# Designing a minibinder for a DUF7053 domain-containing protein

The target is a DUF7053 domain-containing protein from Tulosesus angulatus.

Target sequence: MAILTSSRNFTYESHIKAPVQEVIAFLQDAPSLASQSPVFISIHIHPDTSTTEPYWHVITERVPIVGSIETSTRIRVRFLPTAEGVSCTVRASLGVRMQTDYVVEEKSEGESLLKESTTMKASVFLINFTYPIMRDAHKTIIDSIAARAVQSGGLKL

Starting binder: MSRRESREEREERMRRLFRRFFEARDEFLKAVEEALRRAPKDGGSDKEVKLIKFFVLIILLYVIAAL

Predicted complex (target, then binder):
């Protein structure tokens, strides 16, 4: 970990026009959740063994370089199912770390409130670069879930 | 229909996130350049500044955590 570490917090919430258990099940399906990121490429390490929970995934994401030239980077994410959603622990390169908790509340039959609480830790040199990108990406993920909920098929797995 | 709209929505969201990335990168490089021009007398050549910015760009590729 970097000697001089900084921390940032982010919260965001959105109404989701779907039953609470549908939203929770969607969040607990790691490929479904990860694919809501617009830069998602792939996820490895399937959760098919009941004896290895919690477990870590390696997720590959697009990173732009210049113009249309892109590369990819890998992050490690542990998805821990909870009663109300999922707790995600993220380890990225150069000591960037995140803890994201997704909590779903029932507002009425067919309507849920999806809440995110994220803490990001990174060196003081990197935090101003990586935090705004994370903030916008996470908002986009939640907005994508909200948009998907009203489409045909919705959030059903 | 929903497949086409979903793809276009995903691409637009990706382009917005890429714009945020380039904005953050540009602000970070401006801060690095300002720090370099205030510190070294002998290291003030434009070539040295460009090399350092290039290495900073490479490093920034590895710190993205969008999920």
């Amino acid at each position: 970990m970097a000697i001089l570490t900084s921390s940032r917090n982010f919260t965001y919430e959105s109404h989701i026009k779907a039953p609470v258990q549908e939203v929770i099940a969607f969040l607990q399906d790691a490929p479904s959740l990860a694919s809501q990121s617009p830069v998602f490429i792939s996820i490895h390490i399937h959760p098919d063994t009941s004896t290895t929970e919690p477990y870590w995934h390696v997720i590959t994401e697009r990173v732009p370089i210049v113009g249309s030239i892109e590369t990819s980077t890998r992050i490690r994410v542990r998805f821990l199912p909870t009663a109300e959603g999922v707790s995600c622990t993220v380890r990225a390169s150069l000591g960037v770390r995140m803890q994201t908790d997704y909590v779903v509340e029932e507002k009425s039959e067919g309507e849920s409130l999806l809440k995110e609480s994220t803490t990001m830790k990174a060196s003081v040199f990197l935090i101003n670069f990586t935090y705004p990108i994370m903030r916008d990406a996470h908002k986009t993920i939640i907005d994508s879930i909200a948009a998907r909920a009203v489409q045909s098929g919705g959030l059903k797995l | 229909m929903s497949r086409r709209e979903s793809r276009e929505e995903r691409e637009e969201r990706m382009r917005r996130l890429f714009r945020r990335f380039f904005e953050a990168r540009d602000e970070f490089l401006k801060a690095v350049e300002e720090a370099l021009r205030r510190a070294p007398k002998d290291g003030g050549s434009d070539k040295e500044v460009k090399l350092i910015k290039f290495f900073v760009l490479i490093i920034l590729l590895y710190v993205i955590a969008a999920l």

All structures here are computed, so every effect on binding is a prediction rather than a measurement.

## The binder's helices and tail

Problem: In round 1, binder Arg20 goes to Lys and Tyr62 to Leu. How does the design fare?

Solution: The pair is expected to hurt, so the starting binder remains the working design. Arg20 lies against target Pro132 and Ile133 and forms a salt bridge with target Asp136, while Tyr62 hydrogen-bonds through its backbone to target Ser93. The edited binder cannot be placed reliably. Lysine keeps the charge but may lack the reach this site needs.

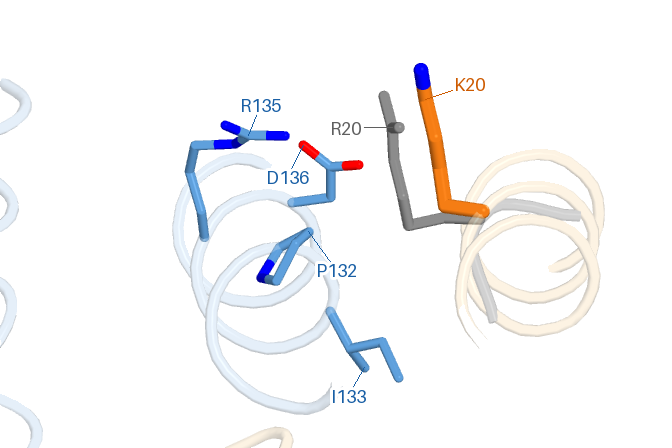
Binder Arg20 to Lys, with the old side chain gray, the new one orange, and target Pro132, Ile133, Arg135 and Asp136 blue. Here and below, any dashes link polar atoms that lie close in one sampled model; some don't hold up in repeat predictions, and the text doesn't count them.

Problem: What follows from changing binder Phe22 to Leu in round 2?

Solution: This edit is expected to hurt and is dropped. Phe22 rests on target Pro64 and Val66, and with leucine no dependable arrangement emerges. The smaller side chain probably covers this nonpolar patch less well.

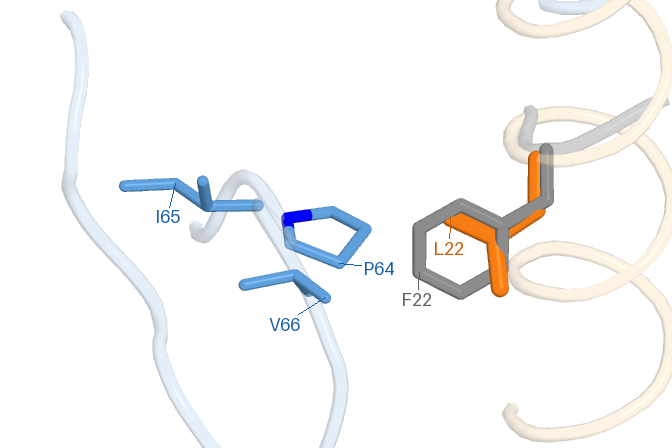
Binder Phe22 to Leu beside target Pro64, Ile65 and Val66.

Problem: Round 3 changes binder Arg13 to Met and Leu67 to Ala. What is the effect?

Solution: Little difference is expected, and the working design stands. Met13 keeps contact with target Pro38 and Thr140 but loses the hydrogen bond to target Ser144. Ala67 retains a backbone hydrogen bond to target Glu61 while letting go of target Ala34, Ile59 and His138. The contacts do not explain why these losses cost so little.

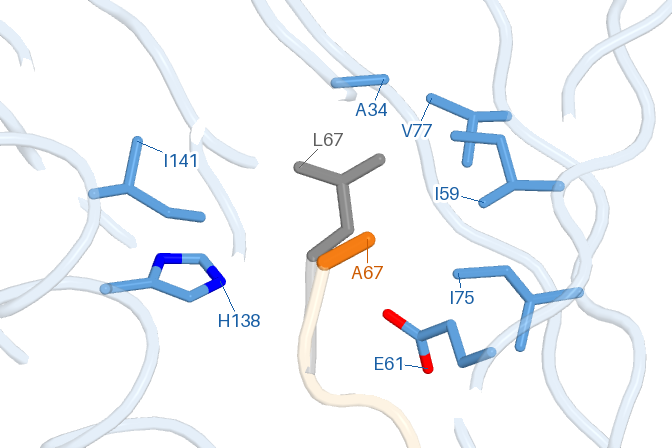
Binder Leu67 to Ala among target Ala34, Ile59, Glu61 and His138.

Problem: How do binder Leu17 to Phe and Phe21 to Ala perform in round 4?

Solution: They are expected to hurt badly, and neither is kept. Leu17 meets target Val39, Asp136 and Ala137, while Phe21 spans target Pro64, Phe129 and Ile133. The new complex is too uncertain to read. Crowding at position 17, a cavity at 21, or both could be responsible.

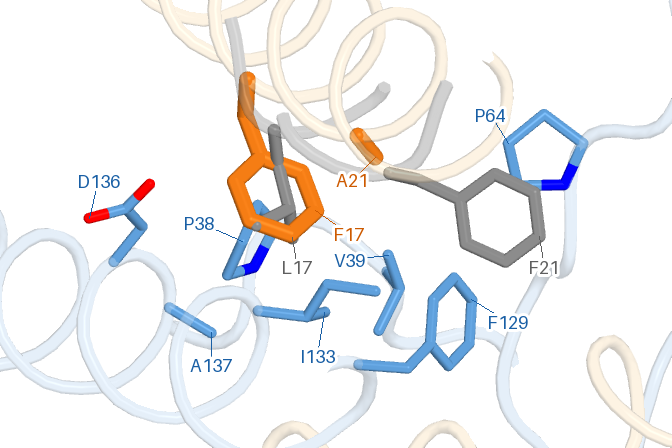
Binder Leu17 to Phe and Phe21 to Ala near target Val39, Pro64, Phe129 and Ile133.

Problem: Round 5 takes binder Arg16 to Ser and Leu17 to Asp. What happens?

Solution: These edits are expected to hurt and are set aside. Arg16 has no lasting target contact, whereas Leu17 sits beside target Asp136. The variant has no trustworthy placement, but an aspartate there would plausibly lose nonpolar contact and repel its acidic neighbour.

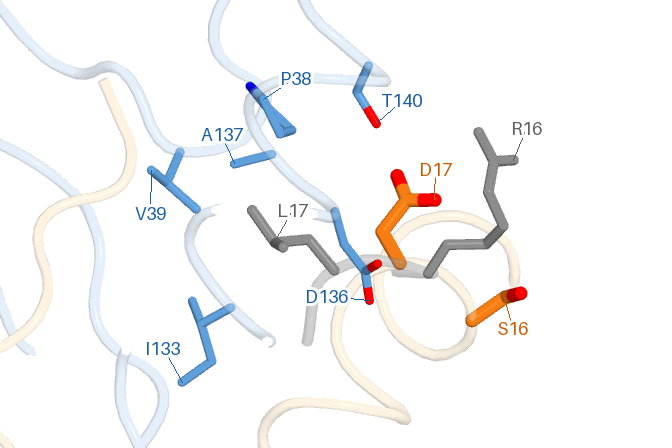
Binder Leu17 to Asp and Arg16 to Ser, with target Pro38, Val39, Asp136 and Ala137.

Problem: What does binder Leu67 to Phe do in round 6?

Solution: It is expected to help greatly, and Phe67 enters the working design. Leucine at the binder's C-terminus reaches target Ala34 and Ile59. Phenylalanine keeps both and adds target Leu33, Val77, Phe79, Cys88 and Ile141, with the backbone hydrogen bonds to target Glu61 and His138 intact. The ring appears to fill a deep hydrophobic pocket. Leucine may only reach its entrance, which would fit the tolerance of alanine in round 3.

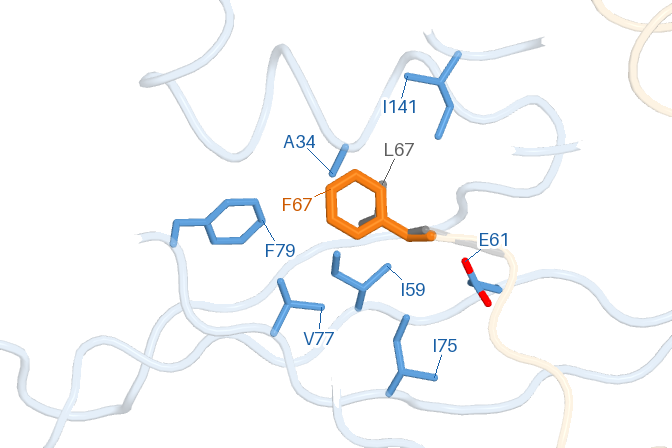
Binder Leu67 to Phe among target Ala34, Ile59, Val77, Phe79 and Ile141.

Problem: In round 7, binder Arg13 goes to Lys and Ala66 to Phe. How does this compare?

Solution: The combination is expected to help, and both edits are carried forward. Lys13 preserves arginine's contacts, including the hydrogen bond to target Ser144. Phe66 keeps alanine's backbone hydrogen bonds and also settles against target Val39, Glu61, Ile133 and Ala137. Other contacts shift: binder Phe18 gains target Arg62, for example, and binder Val63 loses its hydrogen bond to target Thr130. The added ring is the likelier source of the gain, though neither edit is tested alone.

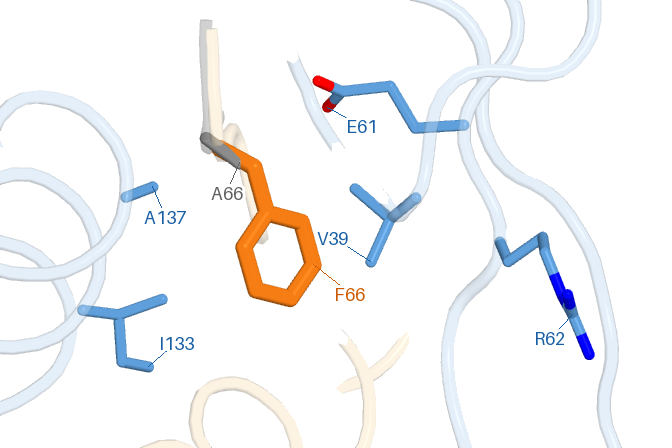
Binder Ala66 to Phe beside target Val39, Glu61, Ile133 and Ala137.

## The binder's N-terminus and central aromatic residues

Problem: Round 8 changes binder Phe18 to Leu and Leu61 to Ala. What is the result?

Solution: Together they are expected to hurt severely and are discarded. Phe18 touches target Val39, Arg62, Pro64 and Glu70, of which leucine retains only Pro64. Leu61 rests on target Ile65, which alanine merely grazes. Binder Leu57 and Tyr62 pick up contacts, but binder Phe66 loses its hydrogen bond to target His138. Both smaller side chains may loosen the fit along the target's strands.

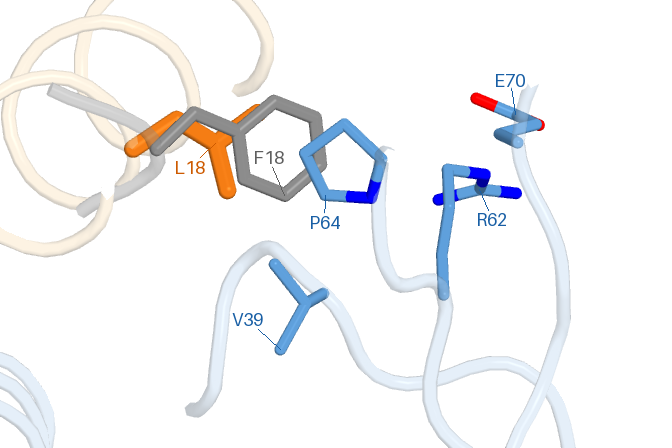
Binder Phe18 to Leu near target Val39, Arg62, Pro64 and Glu70.

Problem: What comes of binder Arg3 to Ser in round 9?

Solution: The edit is expected to be neutral, so Arg3 stays. Its backbone hydrogen bond to target Gln151 disappears, and serine makes no consistent contact. This peripheral bond seems to contribute little.

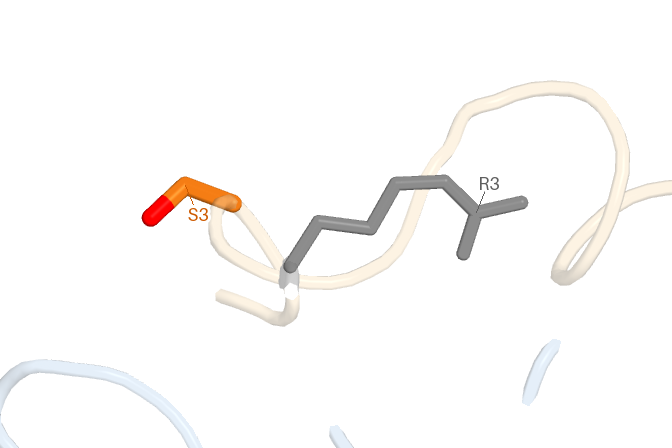
Binder Arg3 to Ser, with the old binder laid onto the new pose and no target residue close enough to draw.

Problem: Round 10 pairs binder Ser2 to Leu with Phe18 to Leu. How does it fare?

Solution: This pairing is expected to hurt a great deal and is not retained. Ser2 only brushes target Ser152, and Leu2 finds no steady partner. Leu18 again holds only target Pro64, while hydrogen bonds to target Ser144 and His138 vanish elsewhere. The resemblance to round 8 points toward the missing ring.

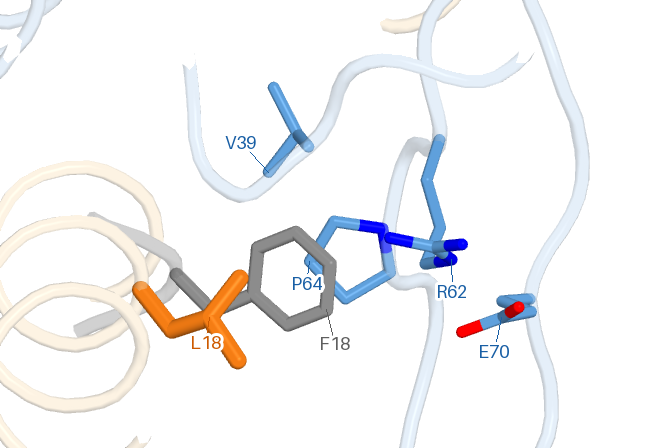
Binder Phe18 to Leu with target Val39, Arg62, Pro64 and Glu70.

Problem: What about binder Phe18 to Met with Phe28 to Leu, in round 11?

Solution: The edits are expected to hurt strongly, leaving the working design unchanged. Phe28 only skims target Phe125, Leu126 and Phe129, so the well-embedded Phe18 seems the greater loss. Flexible methionine may be a poor substitute for a flat ring, although there is no reliable model of the new contacts.

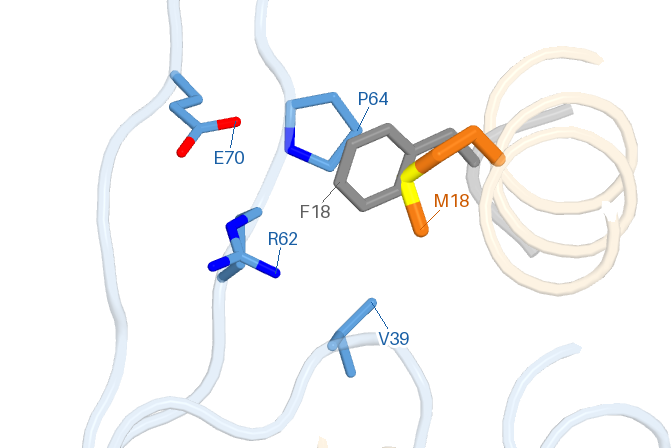
Binder Phe18 to Met beside target Val39, Arg62, Pro64 and Glu70.

Problem: Round 12 changes binder Phe21 to Tyr. What is the effect?

Solution: No real change is expected, and Phe21 remains. Tyrosine loses target Val63 but still spans target Pro64, Phe129 and Ile133. The shared ring apparently does the work, with room for a hydroxyl.

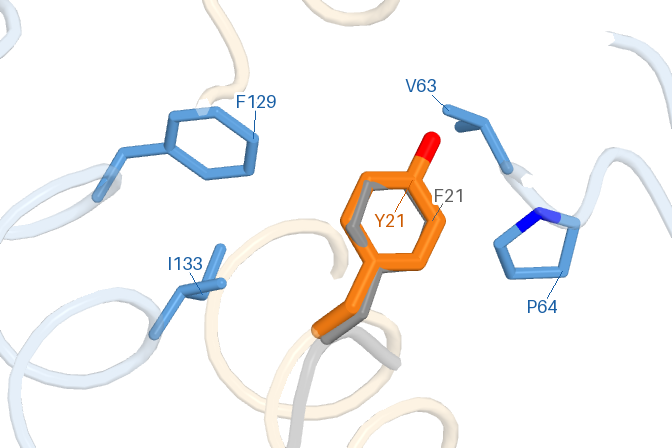
Binder Phe21 to Tyr among target Val63, Pro64, Phe129 and Ile133.

Problem: How does round 13 turn out, combining binder Phe21 to Tyr with Tyr62 to Leu?

Solution: It is expected neither to help nor to hurt, and neither edit is adopted. Tyr21 behaves as before, although binder Met14 loses target Pro38. Leu62 keeps the hydrogen bond to target Ser93, which uses only the binder's backbone. This tolerance suggests that Arg20 to Lys drives the loss in round 1, though the working design differs between these rounds.

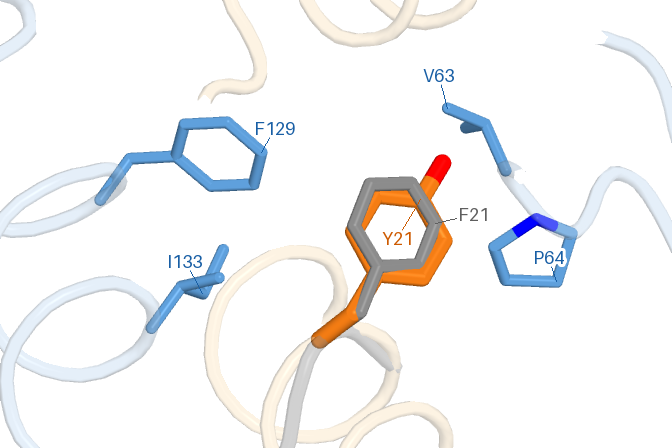
Binder Phe21 to Tyr near target Val63, Pro64, Phe129 and Ile133.

## The target's pocket and the surfaces around it

Problem: In round 14, binder Met14 goes to Leu and Phe67 to Ile. What happens?

Solution: The pair is expected to hurt and is dropped. Leu14 keeps methionine's partners, target Pro38, Val39 and Arg62. Ile67 holds target Ala34 and Ile59 and leans on target Ser37 and Glu61, but no longer reaches target Leu33, Val77, Phe79 or Ile141. The shorter, branched side chain probably leaves the pocket's depths empty.

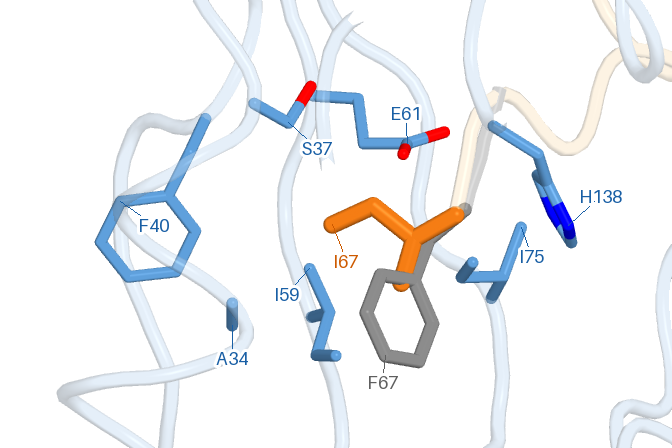
Binder Phe67 to Ile among target Ala34, Ser37, Ile59 and Glu61.

Problem: What results from binder Phe18 to Ile and Ala24 to Glu in round 15?

Solution: They are expected to hurt, so the working design stands. Ile18, like leucine, touches only target Pro64. Glu24 keeps alanine's contacts with target Phe129 and Ile133 and adds target Pro132, but brings a charge to a nonpolar surface. Either edit could contribute.

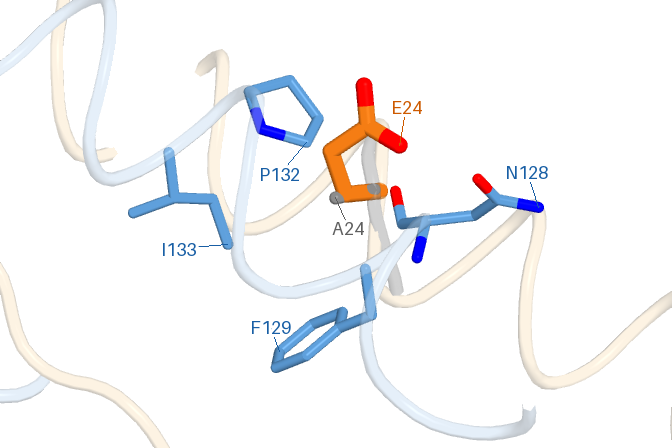
Binder Ala24 to Glu beside target Asn128, Phe129, Pro132 and Ile133.

Problem: Round 16 takes binder Ala24 to Pro and Leu60 to Ala. How does it compare?

Solution: These edits are expected to hurt substantially and are not kept. Both original residues contact target Phe129, and the variant finds no convincing position on the target. Proline may distort the first helix, while alanine would remove nonpolar bulk from the second.

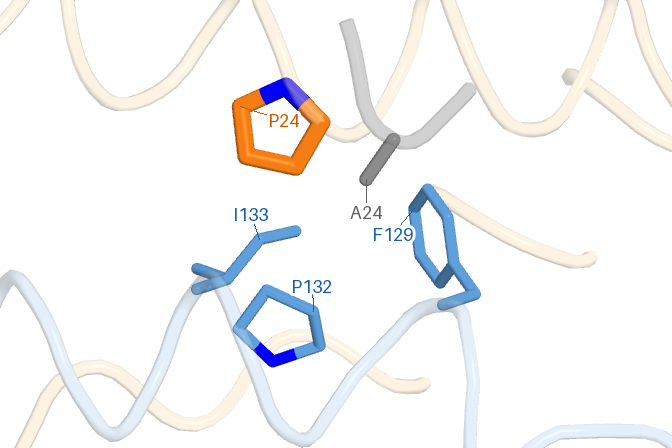
Binder Ala24 to Pro near target Phe129, Pro132 and Ile133.

## The whole interface

The best design comes from round 7 and carries Arg13 to Lys, Ala66 to Phe and Leu67 to Phe. It is predicted to bind far better than the starting binder, with a confidently modelled interface.

Final binder: MSRRESREEREEKMRRLFRRFFEARDEFLKAVEEALRRAPKDGGSDKEVKLIKFFVLIILLYVIAFF

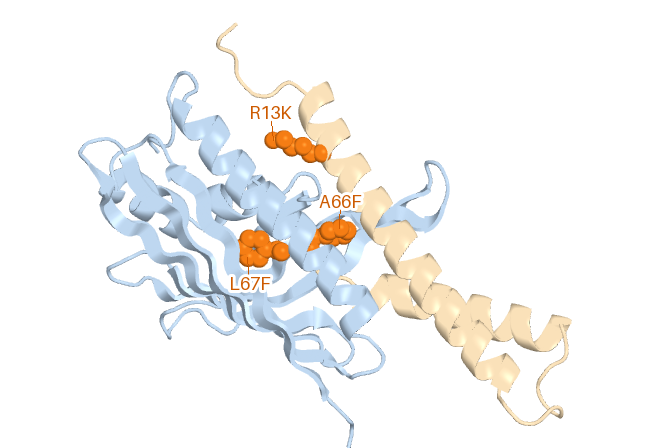
The final complex, with the target pale blue, the binder pale orange and the side chains that differ from the start as orange spheres.

The predictions favor an aromatic binder tail. The clearest case is Phe67, which reaches the pocket lined by target Leu33, Val77, Phe79 and Ile141. Binder Phe66 probably adds useful nonpolar contact, and the backbone at both positions hydrogen-bonds to target Glu61 and His138.

Along the binder's first helix, they favor Phe22 and either Phe or Tyr at 21, both near target Pro64. Paired edits also support keeping binder Phe18, Leu17, a small Ala24, and Arg20 opposite target Asp136. Binder positions 3, 13 and 62 appear more tolerant. The predictions argue against trading the rings at 18, 21, 22 or 67 for nonaromatic side chains and, less directly, against a ring at 17, acids at 17 or 24, proline at 24, and trimming Leu60 or Leu61.